The starting design is a 68-residue minibinder that lays two helices, joined by a loop, against the ribonuclease P protein component of Shewanella amazonensis.

Target sequence: MTSYTFTRELRLLTPAQFQAVFTNPVKASSAEITLLATPNTQEHPRVGLTVPKKQVKRAHDRNRVKRVIRESFRMHQHDLPSLDIVVLVRKGVMDLENPELHKLVDKLWRKLSRRFNG

Starting design: PPLSPEERREQLMRLARAMERAIQNRANQPPESGPYAGKPRTPEQKAALKAELRDIAREIIMELARAQ

In silico complex, binder last:
Amino acid sequence: MTSYTFTRELRLLTPAQFQAVFTNPVKASSAEITLLATPNTQEHPRVGLTVPKKQVKRAHDRNRVKRVIRESFRMHQHDLPSLDIVVLVRKGVMDLENPELHKLVDKLWRKLSRRFNG
Amino acid sequence: PPLSPEERREQLMRLARAMERAIQNRANQPPESGPYAGKPRTPEQKAALKAELRDIAREIIMELARAQ
Repeated sequence: MTSYTFTRELRLLTPAQFQAVFTNPVKASSAEITLLATPNTQEHPRVGLTVPKKQVKRAHDRNRVKRVIRESFRMHQHDLPSLDIVVLVRKGVMDLENPELHKLVDKLWRKLSRRFNG
Repeated sequence: PPLSPEERREQLMRLARAMERAIQNRANQPPESGPYAGKPRTPEQKAALKAELRDIAREIIMELARAQ
């Protein structure tokens, strides 16, 4: 049975990991969400979430947005290429209900994968 | 072992400088896609790109600082 749990191994945790993504990333974006990604040497993708207070003011809303994105990522973890991905969320995300947000993020994973043959 | 607060701050400062260097390098290269792909950026295009990337870099630094 294949696990879909969002384990610690799937997270970007260190400044060096974020630096590697930021140096020369491939971008996939919408008005509400920007993905920056670079290939890694793990045998799985990793993700780092940024939901800034200035974009999403209330903690409850930031937690909701993080939860939807993590859920989407964990369900795609075996389909995505081995990429380190930084997710930046903008205030426009607040215009999206959970199903719409989930569909948007799913579309962005696919857009990113196409750019890396995945 | 975990870094001291001073070591962590220095680590984040190094990251911030590295990101700023990457921003400068990217602004000095033509876009890779879109209507202006391959064409040198105008000063206005460089300034807009730098502002966008600096905002992203700042948010990354703030998130990492909160995560300890």

In binder helix 1, Q11, L15 and A18 cover target P15 and Q19, while M19 and I23 rest against target F22. Helix 2 sets I56, A57, I60 and L64 on a hydrophobic surface formed by target P15, F18, F22, L36 and L88, and binder E52 forms salt bridges with target K27 and R90. All structures here are modeled, so every effect on binding is a prediction rather than a measurement. Each mutant is built from and compared with the working design, the best one so far.

## Mutant 1: I23D/D55W/A57I

I23D/D55W/A57I is predicted to be very harmful. Binder I23 and A57 originally touch target F22, and binder D55 only grazes target K54 and R90. The mutant cannot be placed reliably on the target. A carboxylate beside an aromatic ring is a plausible cost, but the effects of the replacements cannot be separated.

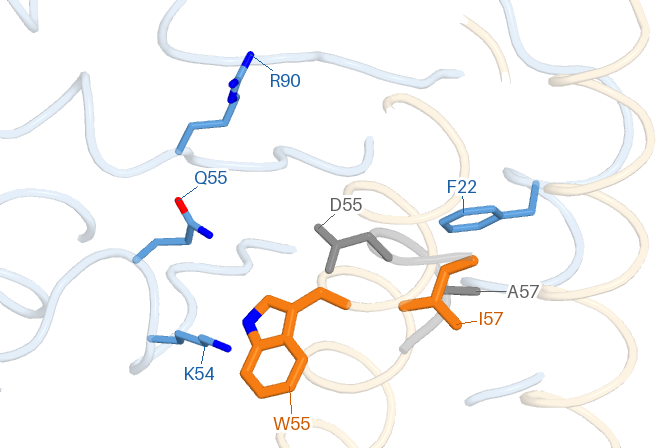
Binder D55W and A57I near target F22, K54, Q55 and R90, with old side chains gray, new ones orange and target residues blue. Throughout, dashed lines are the polar contacts of just the one model drawn; the discussion ignores those that don't recur across predictions.

## Mutant 2: L64F

With L64F, predicted binding is essentially unchanged. The ring keeps the leucine's contacts with target P15 and F18 and extends to L13 and T14, while binder A22 meets target F22. The broader contact brings no clear advantage here, so the starting design stays.

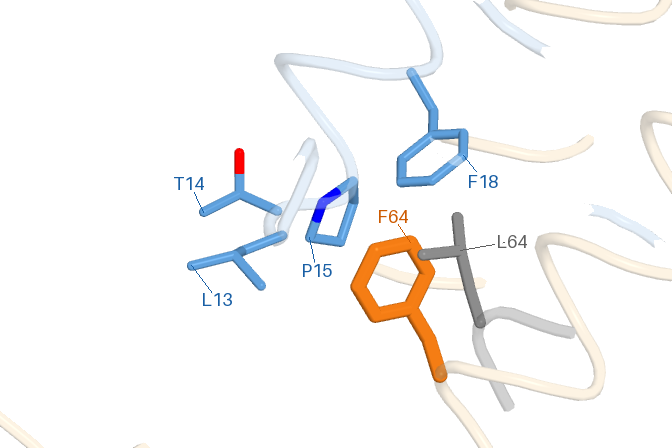
Binder L64F beside target L13, T14, P15 and F18.

## Mutant 3: L15Y/M19V/E59Y

The calculation disfavors L15Y/M19V/E59Y. In the working design, binder L15 lies against target P15 and Q19, binder M19 against target F22, and binder E59 against target P52. No dependable binding mode emerges for the mutant, so its contacts cannot show which replacement is responsible.

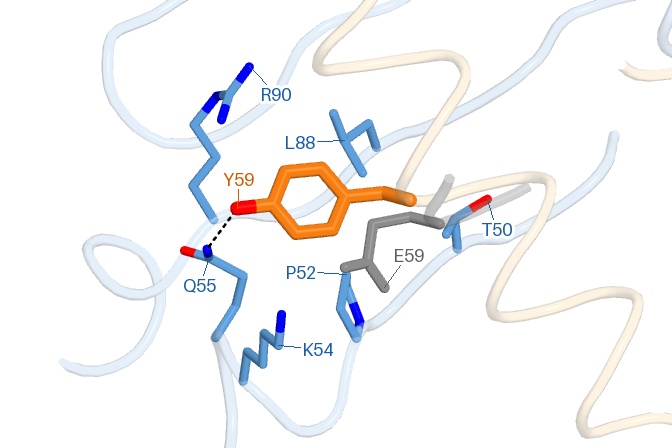
Binder E59Y with target T50, P52, K54, Q55, L88 and R90.

## Mutant 4: A18H/A57I/E63I

A18H/A57I/E63I is predicted to be harmless, though it offers no gain and is not kept. Binder H18 adds hydrogen bonds to target T23 and the backbone of target Q19. However, the binder shifts, its positions 56 and 57 lose target F22, and its E52 loses the salt bridge to target K27. The gains and losses may roughly cancel.

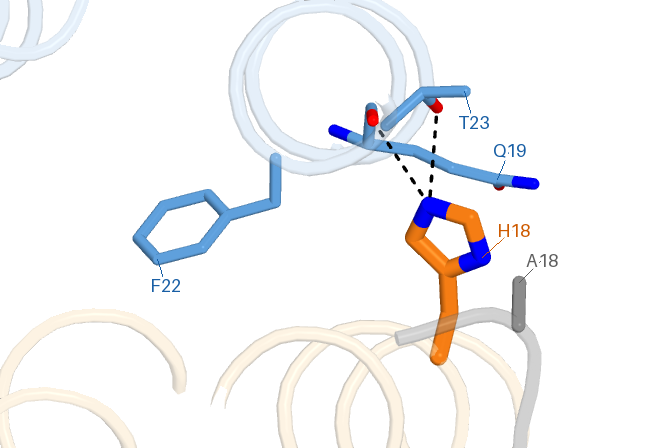
Binder A18H next to target Q19, F22 and T23.

## Mutant 5: M19R/L53Y

Predicted binding is greatly reduced by M19R/L53Y. Binder M19 normally leans on target F22, which binder L53 just brushes, and the mutant has no trustworthy placement. A charge next to this hydrophobic patch, or crowding by the larger tyrosine, could be the cause.

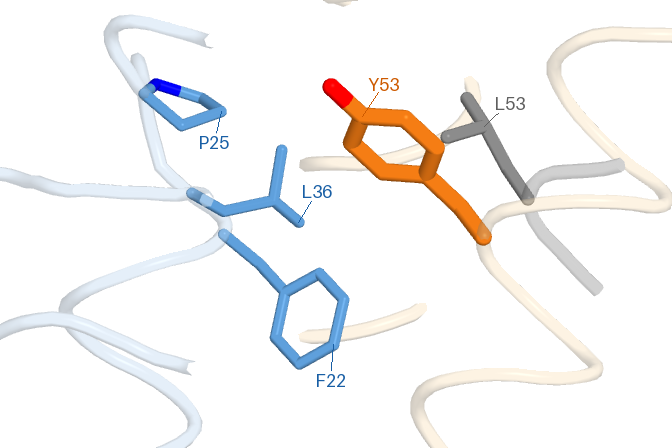
Binder L53Y near target F22, P25 and L36.

## Mutant 6: Q11V/E63Q/L64W

Q11V/E63Q/L64W underperforms badly in silico. Binder Q11 and L64 both start against target P15, with the leucine also reaching target F18. The mutant complex is too uncertain to interpret. Since phenylalanine is tolerated at binder position 64, tryptophan may exceed the available space, although either of the other replacements could be at fault.

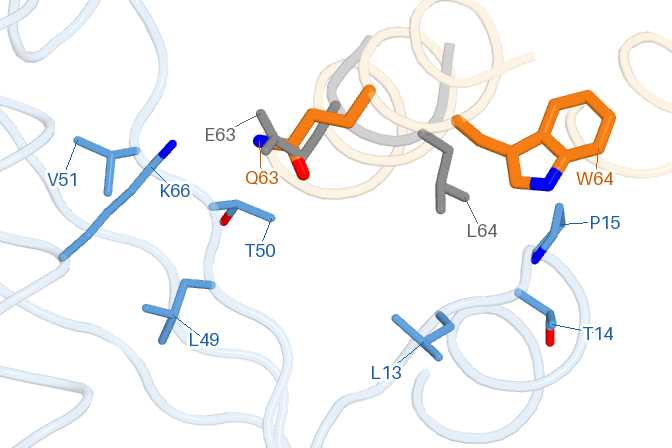
Binder L64W and E63Q with target residues including L13, P15, L49, T50 and K66.

## Mutant 7: L15Y/A22N

L15Y/A22N is predicted to be helpful and becomes the working design. Binder Y15 retains the contacts with target P15 and Q19 and adds A16. Where binder A22 hardly reaches the target, N22 sits against target T23 and hydrogen bonds to its backbone. Binder R26 also gains a hydrogen bond to the backbone of target F22. Either replacement could account for the gain.

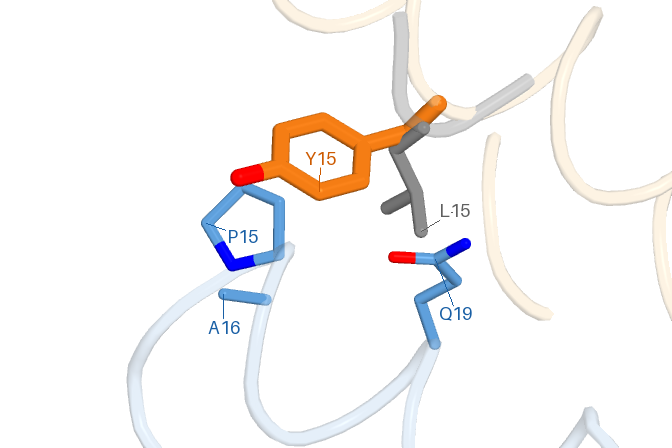
Binder L15Y beside target P15, A16 and Q19.

## Mutant 8: L49V

L49V reduces predicted binding and is dropped. Neither leucine nor valine at binder position 49 makes lasting contact with the target, so the interface does not explain the result. One possibility is that valine, which is branched at its beta carbon and a poorer helix former, destabilizes helix 2.

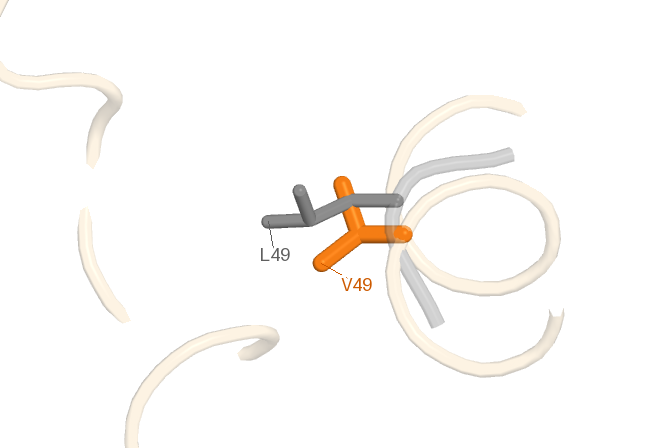
Binder L49V, with no target residue near enough to be drawn.

## Mutant 9: Y15L

The reversion Y15L is favored by the calculation and is carried forward. Leucine gives up target A16 but holds P15 and Q19. Binder Q11 returns to target P15, and binder N22 now touches target F22. The smaller aliphatic side chain apparently fits better than tyrosine. The working design now differs from the start only by A22N, which identifies that replacement as the helpful part of mutant 7.

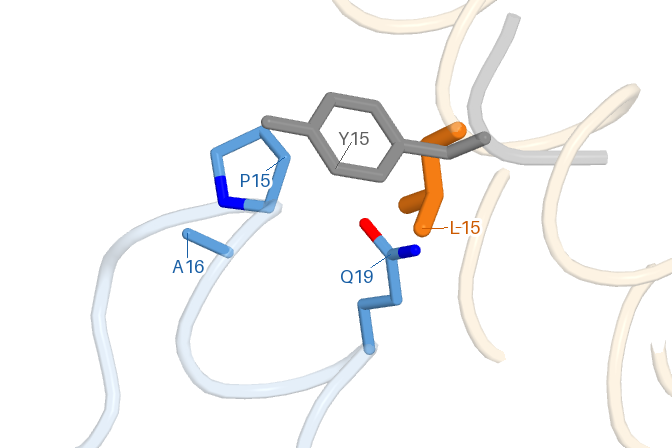
Binder Y15L with target P15, A16 and Q19.

## Mutant 10: N22A/R26I/L64F

Predicted binding is improved by N22A/R26I/L64F, which becomes the working design. Binder positions 22 and 26 give up their hydrogen bonds to the target backbone. Instead, I26 nestles against target K27 and L36, and F64 spans target L13, T14, P15 and F18. The binder shifts, bringing its L15 onto target F18 and F22.

Position 22 is back to its starting alanine, and L64F alone is neutral in mutant 2. This points to R26I, alone or together with F64. Isoleucine probably suits a leucine and a lysine's aliphatic stem better than a positively charged arginine does.

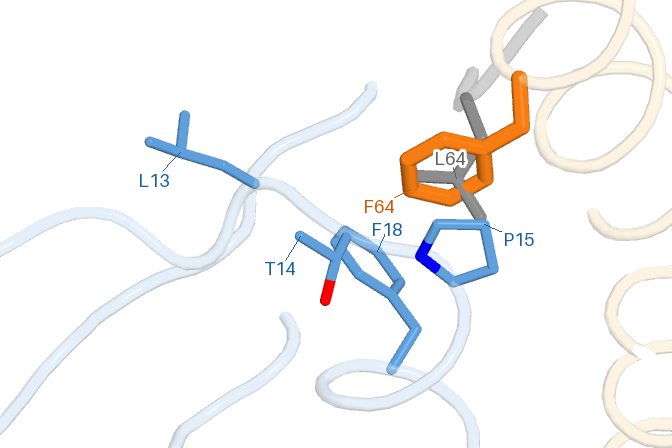
Binder L64F among target L13, T14, P15 and F18.

## Mutant 11: R14N/L15S/A18T

R14N/L15S/A18T is strongly disfavored by the calculation. Binder L15 touches target P15, F18, Q19 and F22, whereas serine reaches only Q19, to which it hydrogen bonds. Binder T18 adds contact with target Q19 and T23, and position 14 stays peripheral. Losing the leucine's hydrophobic packing is a likely cost, though this mutant alone cannot establish that.

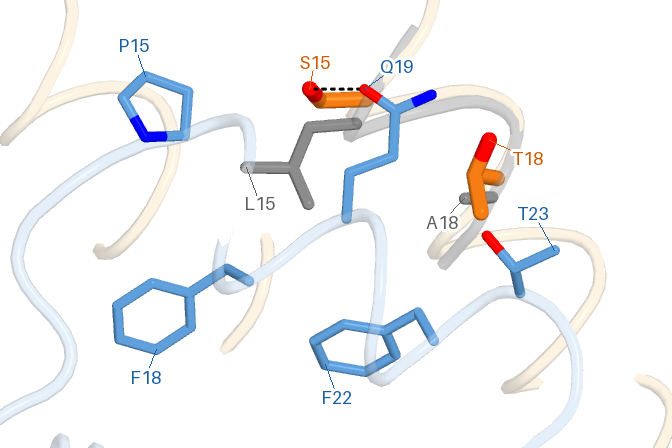
Binder L15S and A18T with target P15, F18, Q19, F22 and T23.

## Mutant 12: L15S

L15S on its own is predicted to be very harmful. Serine hydrogen bonds to the backbone of target P15 but abandons the leucine's packing, including that with target F18 and F22. This replacement is thus sufficient for a large loss like that of mutant 11. A hydrogen bond seems a poor exchange for covering the aromatic patch.

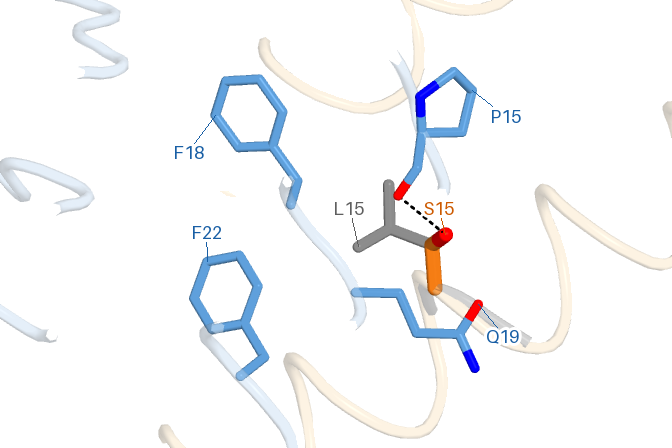
Binder L15S near target P15, F18, Q19 and F22.

## Mutant 13: E32R

E32R sharply reduces predicted binding. In the working design, binder loop residue E32 forms salt bridges with target K27, K111 and R115 and hydrogen bonds with the side chain and backbone of target S29. Arginine loses all of these and lies against target N24, while the binder shifts and its L15 leaves target F18. The basic cluster appears to need a negative partner and probably repels arginine.

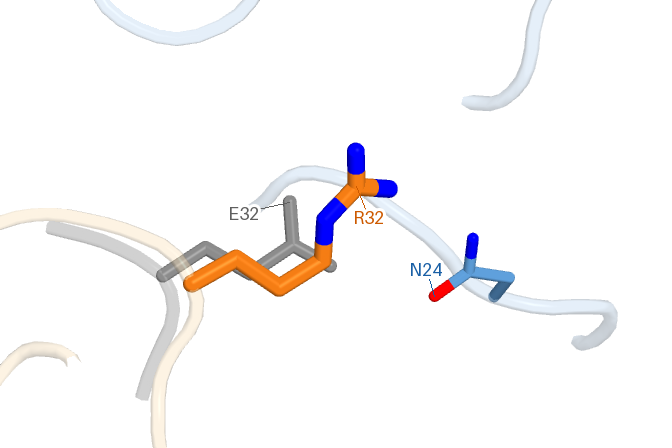
Binder E32R near target N24, with the old binder superimposed on the new pose.

## Mutant 14: R14D/A22S/E32Y

In silico, R14D/A22S/E32Y underperforms by a wide margin. Binder Y32 touches target V26 in place of the glutamate's polar network, and the binder again shifts. Binder S22 still meets target F22, and position 14 has little contact to lose. The missing carboxylate is the likeliest explanation, although E32Y is not tested alone.

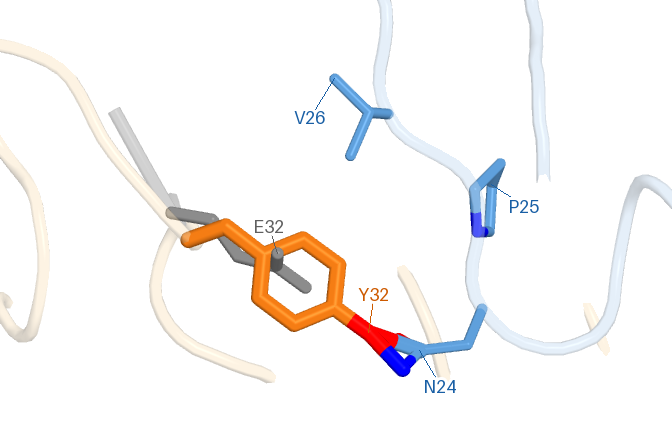
Binder E32Y with target N24, P25 and V26, the old binder overlaid on the new pose.

## Mutant 15: L15H/Q29D

L15H/Q29D is predicted to be harmful. Binder H15 touches target P15 and A16 and hydrogen bonds to Q19, but lacks the leucine's contacts with target F18 and F22. Binder D29 turns a hydrogen bond with target K27 into a salt bridge, yet the binder moves and its I26 loses target K27 and L36. The lost hydrophobic packing may outweigh the new charge pair.

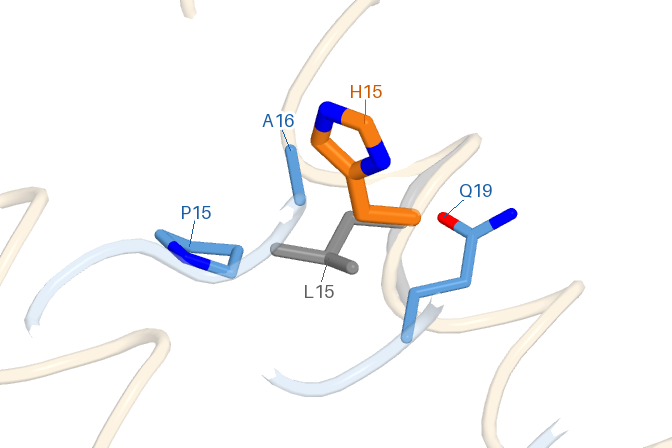
Binder L15H beside target P15, A16 and Q19, with the old binder aligned to the new pose.

## Mutant 16: L12Y/E32H/D55V

The calculation heavily disfavors L12Y/E32H/D55V. Binder L12 had covered target P15, binder E32 had engaged target S29 and the basic cluster, and binder D55 had paired with target K54. None of the new side chains stays in contact with the target. The result agrees with the other replacements of E32, but losses at all three positions may contribute.

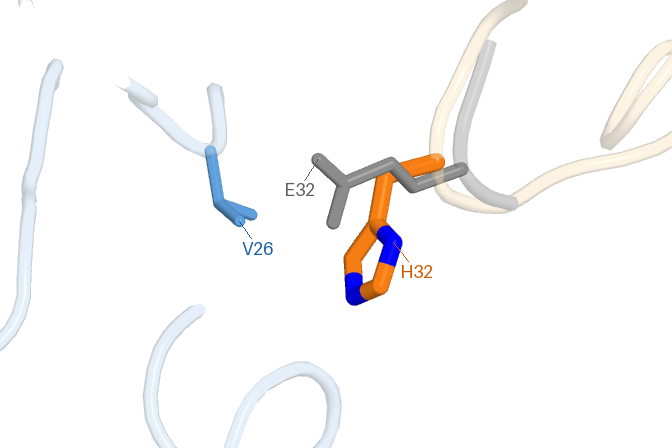
Binder E32H near target V26, with the old binder placed over the new pose.

## The best design and what the target favors

The best design overall is mutant 10. It differs from the start only by R26I/L64F, and its predicted binding is greatly improved, with a confidently modeled interface.

Final design: PPLSPEERREQLMRLARAMERAIQNIANQPPESGPYAGKPRTPEQKAALKAELRDIAREIIMEFARAQ

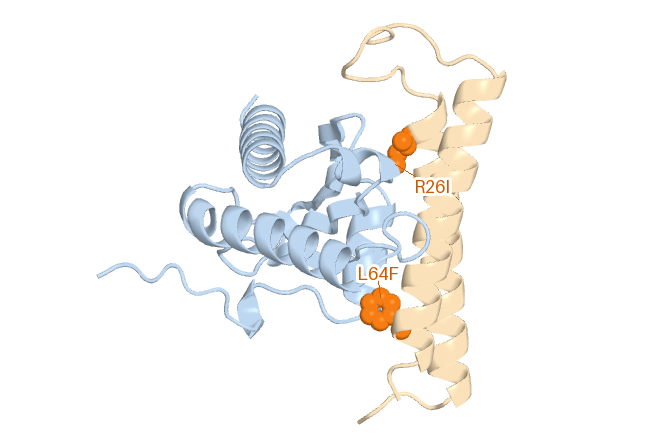
The final complex, with the target pale blue, the binder pale orange and the side chains changed by R26I/L64F as orange spheres.

The predictions favor hydrophobic cover over target P15, F18 and F22. Leucine at binder position 15 is central, supported by binder L12, A18, M19, A22, I60 and F64. Isoleucine at binder position 26 extends that cover to target K27 and L36. At binder position 22, asparagine helps in the starting context, but the best design has alanine.

They also favor glutamate at binder position 32, facing target K27, S29, K111 and R115, since every mutant that replaces it fares much worse. Binder E52 and D55 supply further negative charge opposite target R90 and K54, though neither is tested alone.

The clearest things to avoid are serine or tyrosine at binder position 15, arginine at 32, and valine at 49, even though that position makes no steady contact where it is tested. Combined replacements suggest, less firmly, avoiding charges at binder positions 19 and 23 and tryptophan at 64. A new hydrogen bond or salt bridge is not favored when it comes with the loss of binder L15's packing on the target's aromatic patch.